The starting design was a nanobody directed against a DNA-binding protein from Bacillales, and it met the target with its framework as well as its three CDR loops.

Target sequence: MKEIDKYMFLQEAAIRWGIPYETVKNKVKPSLVKEEQINSMIKRGLIKYFEPPRDPNRIYKRDQKTWLVSIDAMHEWFGEPKNKE

Starting nanobody: QVQLVESGGRLVQTGGSLRLSCAASGDTSNIITMGWFRQAPGKEREFVAAIRWSSGSTYYADSVAGRFTISRDNAKNTVALQMNSLKPEDTAIYYCAAIADTYDGQPFLYWGQGTQVTVSS

All structures and changes in binding described here were computed, not measured. Residues are numbered sequentially along each chain, rather than by an antibody scheme.

The nanobody's Thr33, Phe37, Phe47, Ala50, Ile99 and Leu109 gathered around the target's Phe9. Nearby, binder Arg52 and Tyr59 met the helix bearing target Glu12, while CDR3 stretched from target Ile4 across the strand residues Lys48, Phe50, Thr66 and Leu68. Each mutant was made from, and compared with, the best design so far, called the template.

The Y59H mutant was predicted to bind far more weakly than the template. In CDR2, Tyr59 had lain against the target's Glu12, Ile15 and Arg16, and with histidine no reliable complex emerged. The smaller, more polar ring may have covered this helix less well.

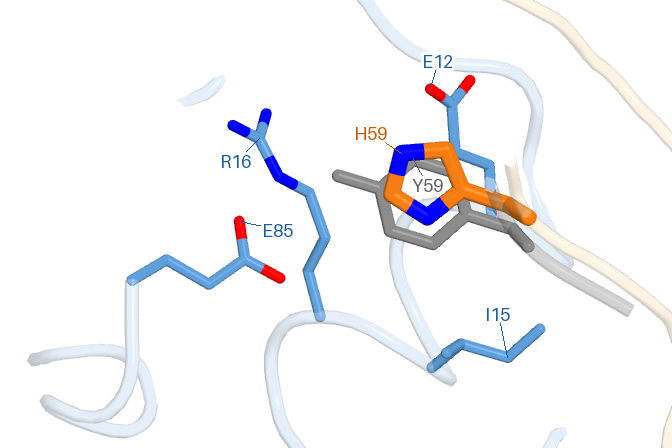
Y59H beside target Glu12, Ile15 and Arg16, with the old side chain gray, the new one orange and target residues blue. Dashes in these pictures mark polar contacts in a single prediction; the text goes by what most predictions agree on, which may be fewer bonds.

The binder with T102S was a comparable hit to the template in the prediction. Neither threonine nor serine at this CDR3 position made lasting contact with the target, so the lost methyl group probably mattered little. The template was retained.

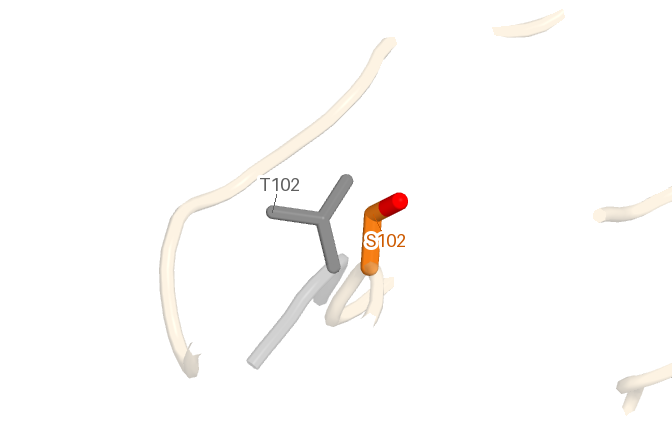
T102S, with no target residue near enough to be drawn.

After L109F, modelled binding deteriorated sharply. Leu109 of CDR3 had fitted among the target's Phe9, Phe50 and Thr66, and the mutant could not be placed with confidence. Phenylalanine is also hydrophobic, which suggested a problem of size or shape.

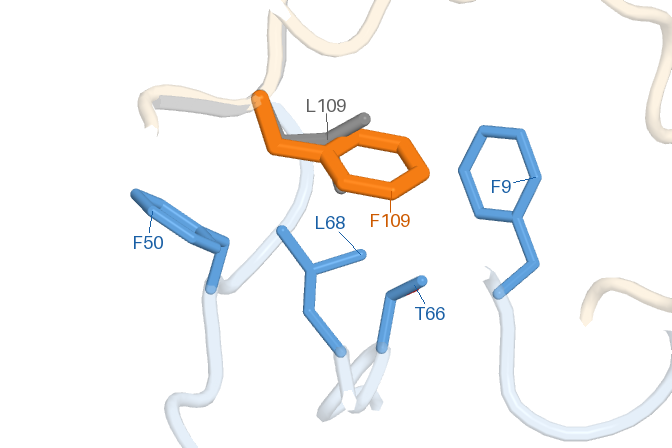
L109F, laid onto the template's pose, with target Phe9, Phe50, Thr66 and Leu68.

Following T33I, I99L and Y103E together, predicted binding was enhanced. In CDR1, Ile33 kept threonine's contact with target Phe9, replacing a hydroxyl with hydrocarbon that plausibly suited the ring better. In CDR3, Leu99 touched only target Leu68, where isoleucine had also reached Met8 and Phe9, and position 103 had no steady partner before or after. Binder Arg52 lost its packing against Glu12, and Pro107 lost its Leu68 contact and backbone hydrogen bond to Lys48. The contacts did not explain the gain, and no single mutation could be credited. All three entered the template.

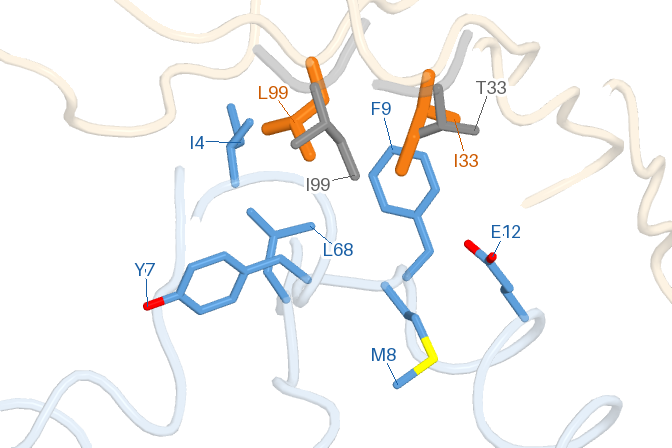
I99L and T33I, with target residues including Met8, Phe9 and Leu68.

With A100P, the binder ranked far below the template in computed binding. Ala100 of CDR3 had only grazed target Ile4, yet the mutant gave no dependable model of the complex. Proline restricts the backbone and removes an amide hydrogen, so it may have distorted the loop.

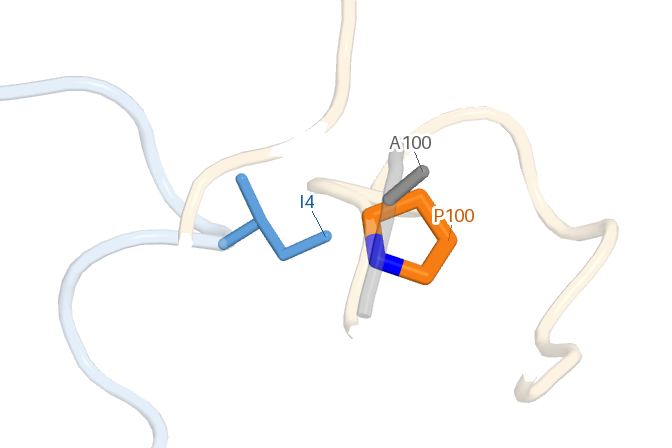
A100P, laid onto the template's pose, near target Ile4.

The mutant combining I33V, D101E and L109N showed much poorer predicted binding, and its placement was uncertain. Binder Ile33 and Leu109 had both touched target Phe9, while Asp101 in CDR3 had rested against Ile4. Shortening one side chain and making another polar could have weakened the enclosure of Phe9, though the effects could not be separated.

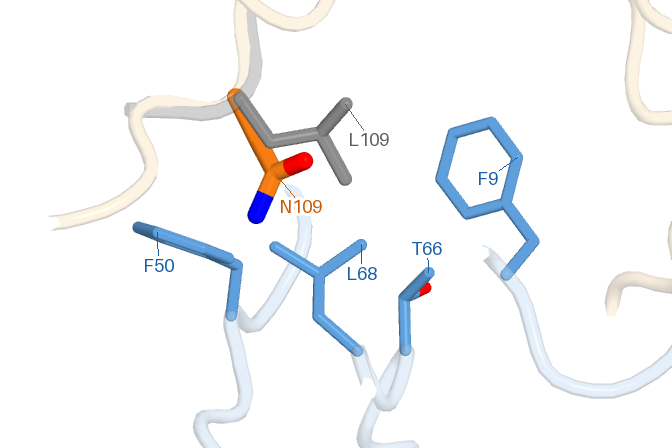
L109N, laid onto the template's pose, with target Phe9, Phe50, Thr66 and Leu68.

For S55G, Y59K and L99K together, predicted affinity was far down, with no convincing bound arrangement. Ser55 of CDR2 had merely brushed target Glu85. One lysine replaced the ring lying beside target Arg16, and the other put a charge where leucine had met target Leu68. Either could have been costly.

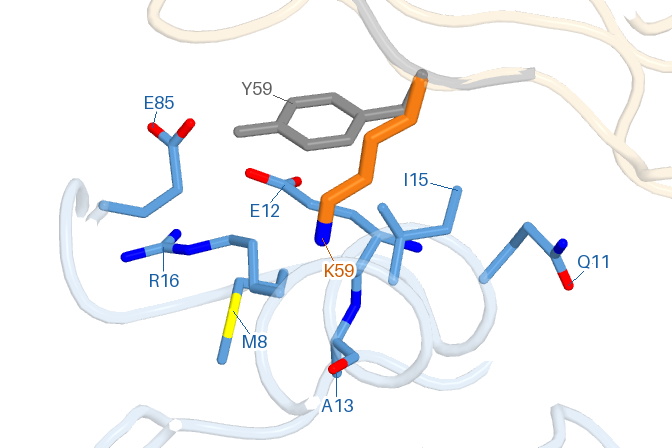
Y59K, laid onto the template's pose, with target residues including Glu12, Ile15 and Arg16.

The binder with I33H was modelled as a much weaker hit than the template. Ile33 had leaned on target Phe9, and histidine left the complex poorly defined. A flat, polar ring apparently could not stand in for the branched hydrocarbon.

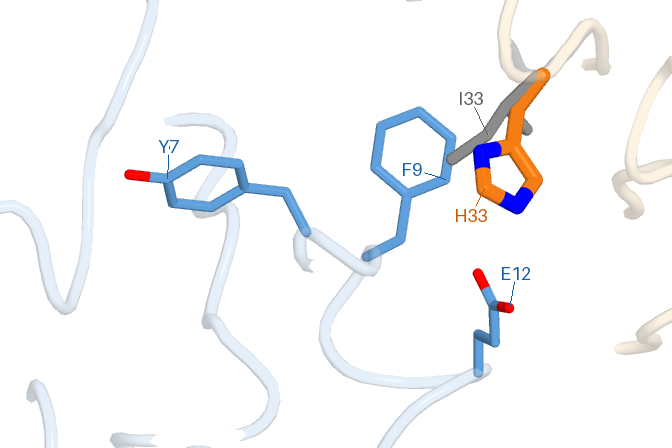
I33H, laid onto the template's pose, with target Tyr7, Phe9 and Glu12.

After I33L, computed binding deteriorated severely, and no trustworthy pose was found. Leucine has isoleucine's size and a similar hydrophobicity, but branches one carbon farther out. Branching next to the backbone, shared by the original threonine, may therefore have mattered beside target Phe9.

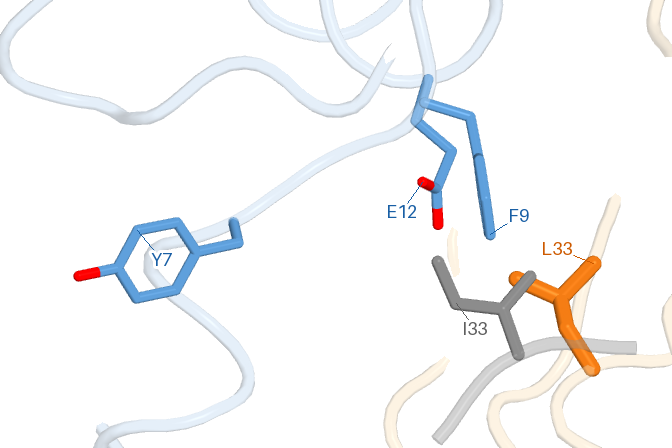
I33L, with target Tyr7, Phe9 and Glu12.

Following D101L, predicted binding was enhanced. Both aspartate and leucine touched target Ile4, but leucine offered it a nonpolar partner and probably avoided the cost of partly burying a charge. The gain came although binder Ile32 lost contact with target Asp5, Arg52 lost a hydrogen bond to that residue's backbone, and Pro107 no longer touched Ile4. This mutant became the template.

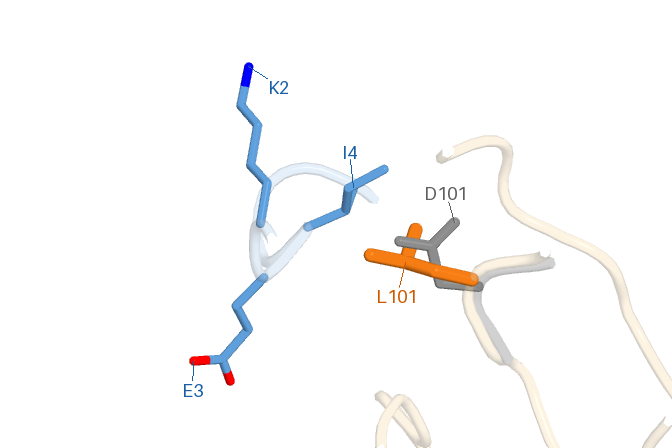
D101L, with target Lys2, Glu3 and Ile4.

With N30S, L101E and L109R, the binder was expected to rank far below the template, and it found no secure position on the target. Asn30 of CDR1 had made no steady contact. The likelier causes were the charges replacing leucines, one at target Ile4 and the other among Phe9, Phe50 and Thr66.

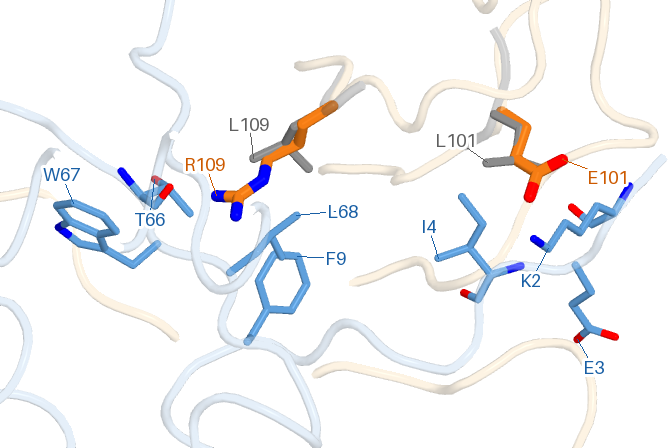
L109R and L101E, laid onto the template's pose, with target residues including Ile4, Phe9 and Thr66.

The I33K mutant showed much poorer modelled binding. Lysine gave up the contact with target Phe9, instead lying against Glu12, forming a salt bridge with it and hydrogen bonding to the Tyr7 backbone. Binder Arg52 lost its own bond to that backbone and Ser54 its bond to Asp5, while Pro107 regained its Leu68 contact and Lys48 hydrogen bond. The new interactions apparently could not repay the loss of nonpolar packing and the disturbance to CDR2.

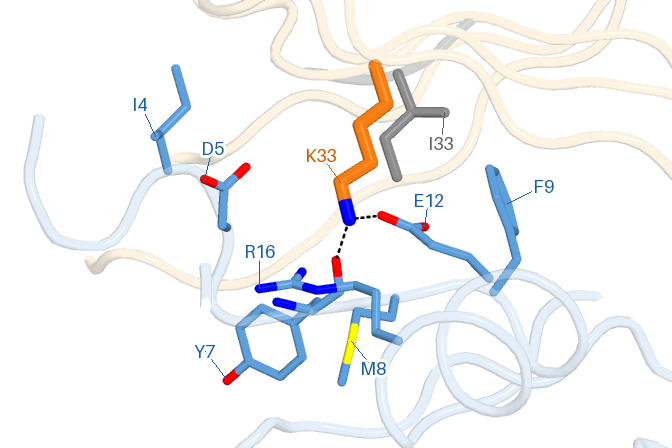
I33K, with target residues including Tyr7, Phe9 and Glu12.

For I33L, L101I and L109F together, computed affinity fell steeply. All three positions kept their target partners, and Phe109 also reached Leu68, although binder Ser54 lost its hydrogen bond to Asp5. These contacts hardly explained so large a fall, but I33L and L109F had each been damaging alone in earlier templates.

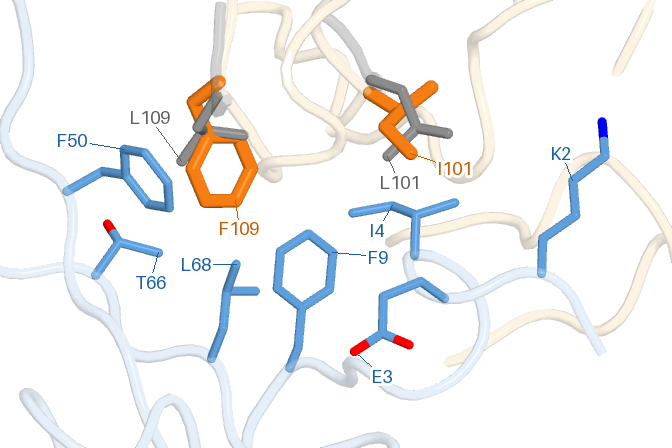
L109F and L101I, with target residues including Ile4, Phe9, Phe50 and Leu68.

The binder with L101I, G105S and P107L was predicted to be on a par with the template. Within CDR3, Ile101 still met target Ile4, Leu107 kept proline's contacts with Tyr7 and Lys48, and position 105 remained without a steady partner. Binder Ala50 lost touch with Phe9. This edge of the interface seemed tolerant of nonpolar exchanges, but none of the mutations was kept.

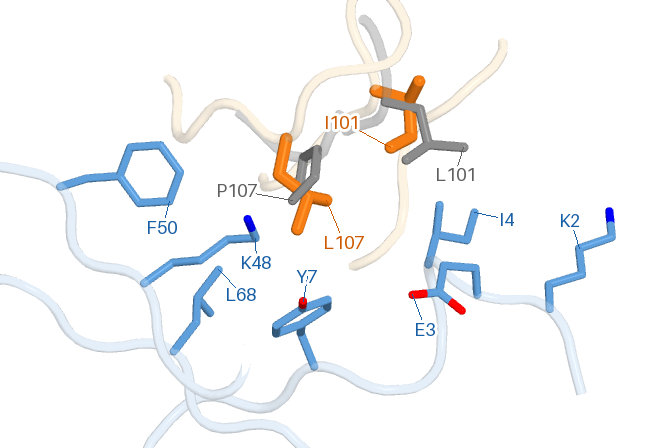
P107L and L101I, with target residues including Ile4, Tyr7 and Lys48.

After L109W, predicted binding deteriorated greatly. Tryptophan touched target Phe9 and Thr66 but not Phe50, and the binder shifted. Although its Pro107 gained contact with Leu68, framework Phe37 came away from Phe9 and Thr66, and Glu44 lost its salt bridge to target Lys25. The indole was probably too bulky for the space leucine had filled.

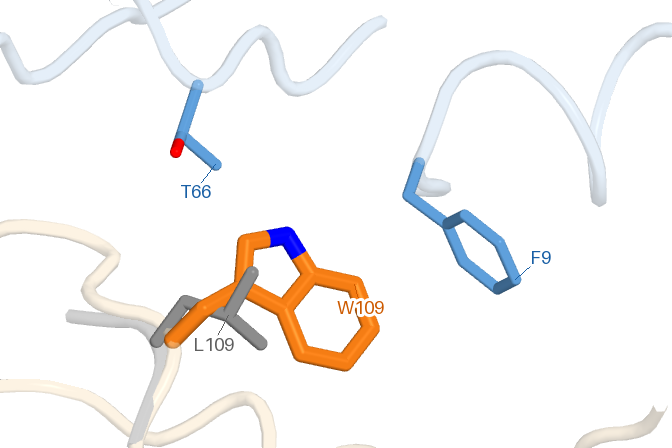
L109W, with the template laid onto the new pose, beside target Phe9 and Thr66.

Following F108Y, computed binding was essentially unaltered. Either ring in CDR3 rested against target Phe50, and the added hydroxyl brought no evident benefit. Binder Arg45 also came near the like-charged Arg58 of the target. The template stayed as it was.

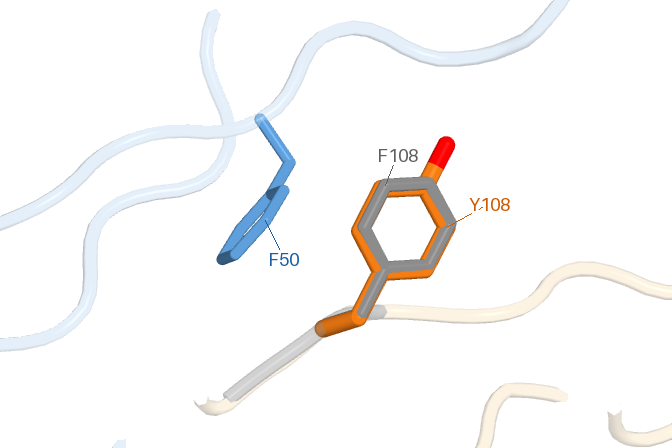
F108Y, with target Phe50.

With I33L, R52L and L109V, the binder ranked far below the template in the prediction, and no credible complex was obtained. Binder Arg52, though close to target Arg16, had formed salt bridges with Asp5 and Glu12 and a hydrogen bond to the Tyr7 backbone. Leucine could supply none of these. The other two mutations reshaped the surface facing Phe9, and I33L had been harmful alone, so the cost of losing arginine remained unknown.

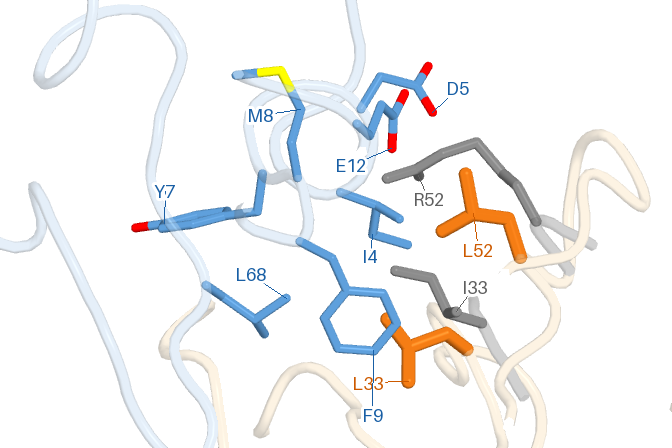
R52L and I33L, with target residues including Asp5, Tyr7, Phe9 and Glu12.

The best design overall carried T33I, I99L, D101L and Y103E. Its interface was modelled with confidence, and it was predicted to bind far better than the starting nanobody.

Final nanobody: QVQLVESGGRLVQTGGSLRLSCAASGDTSNIIIMGWFRQAPGKEREFVAAIRWSSGSTYYADSVAGRFTISRDNAKNTVALQMNSLKPEDTAIYYCAALALTEDGQPFLYWGQGTQVTVSS

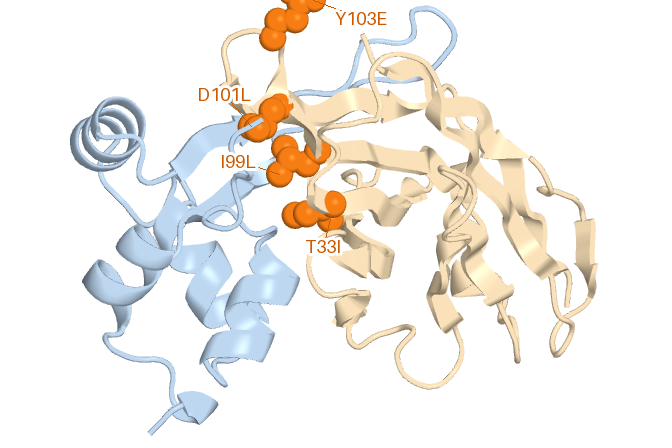
The final complex, with the target pale blue, the binder pale orange and side chains that differ from the start as orange spheres.

The predictions favored a closely fitted nonpolar surround for target Phe9, with isoleucine at binder position 33 and leucine at 109, supported by the untested Phe37 and Phe47. They also favored an aliphatic side chain at 101 against target Ile4 and tyrosine at 59 against the helix. The best design held Leu99 against target Leu68 and Arg52 between Asp5 and Glu12, though neither position was tested alone. Position 108 accepted either phenylalanine or tyrosine, and 102, 105 and 107 appeared permissive. The changes to avoid were aromatic bulk at 109, proline at 100, histidine at 59, charged or polar side chains in place of the nonpolar ones around Phe9, and even the modest change of shape from isoleucine to leucine at 33.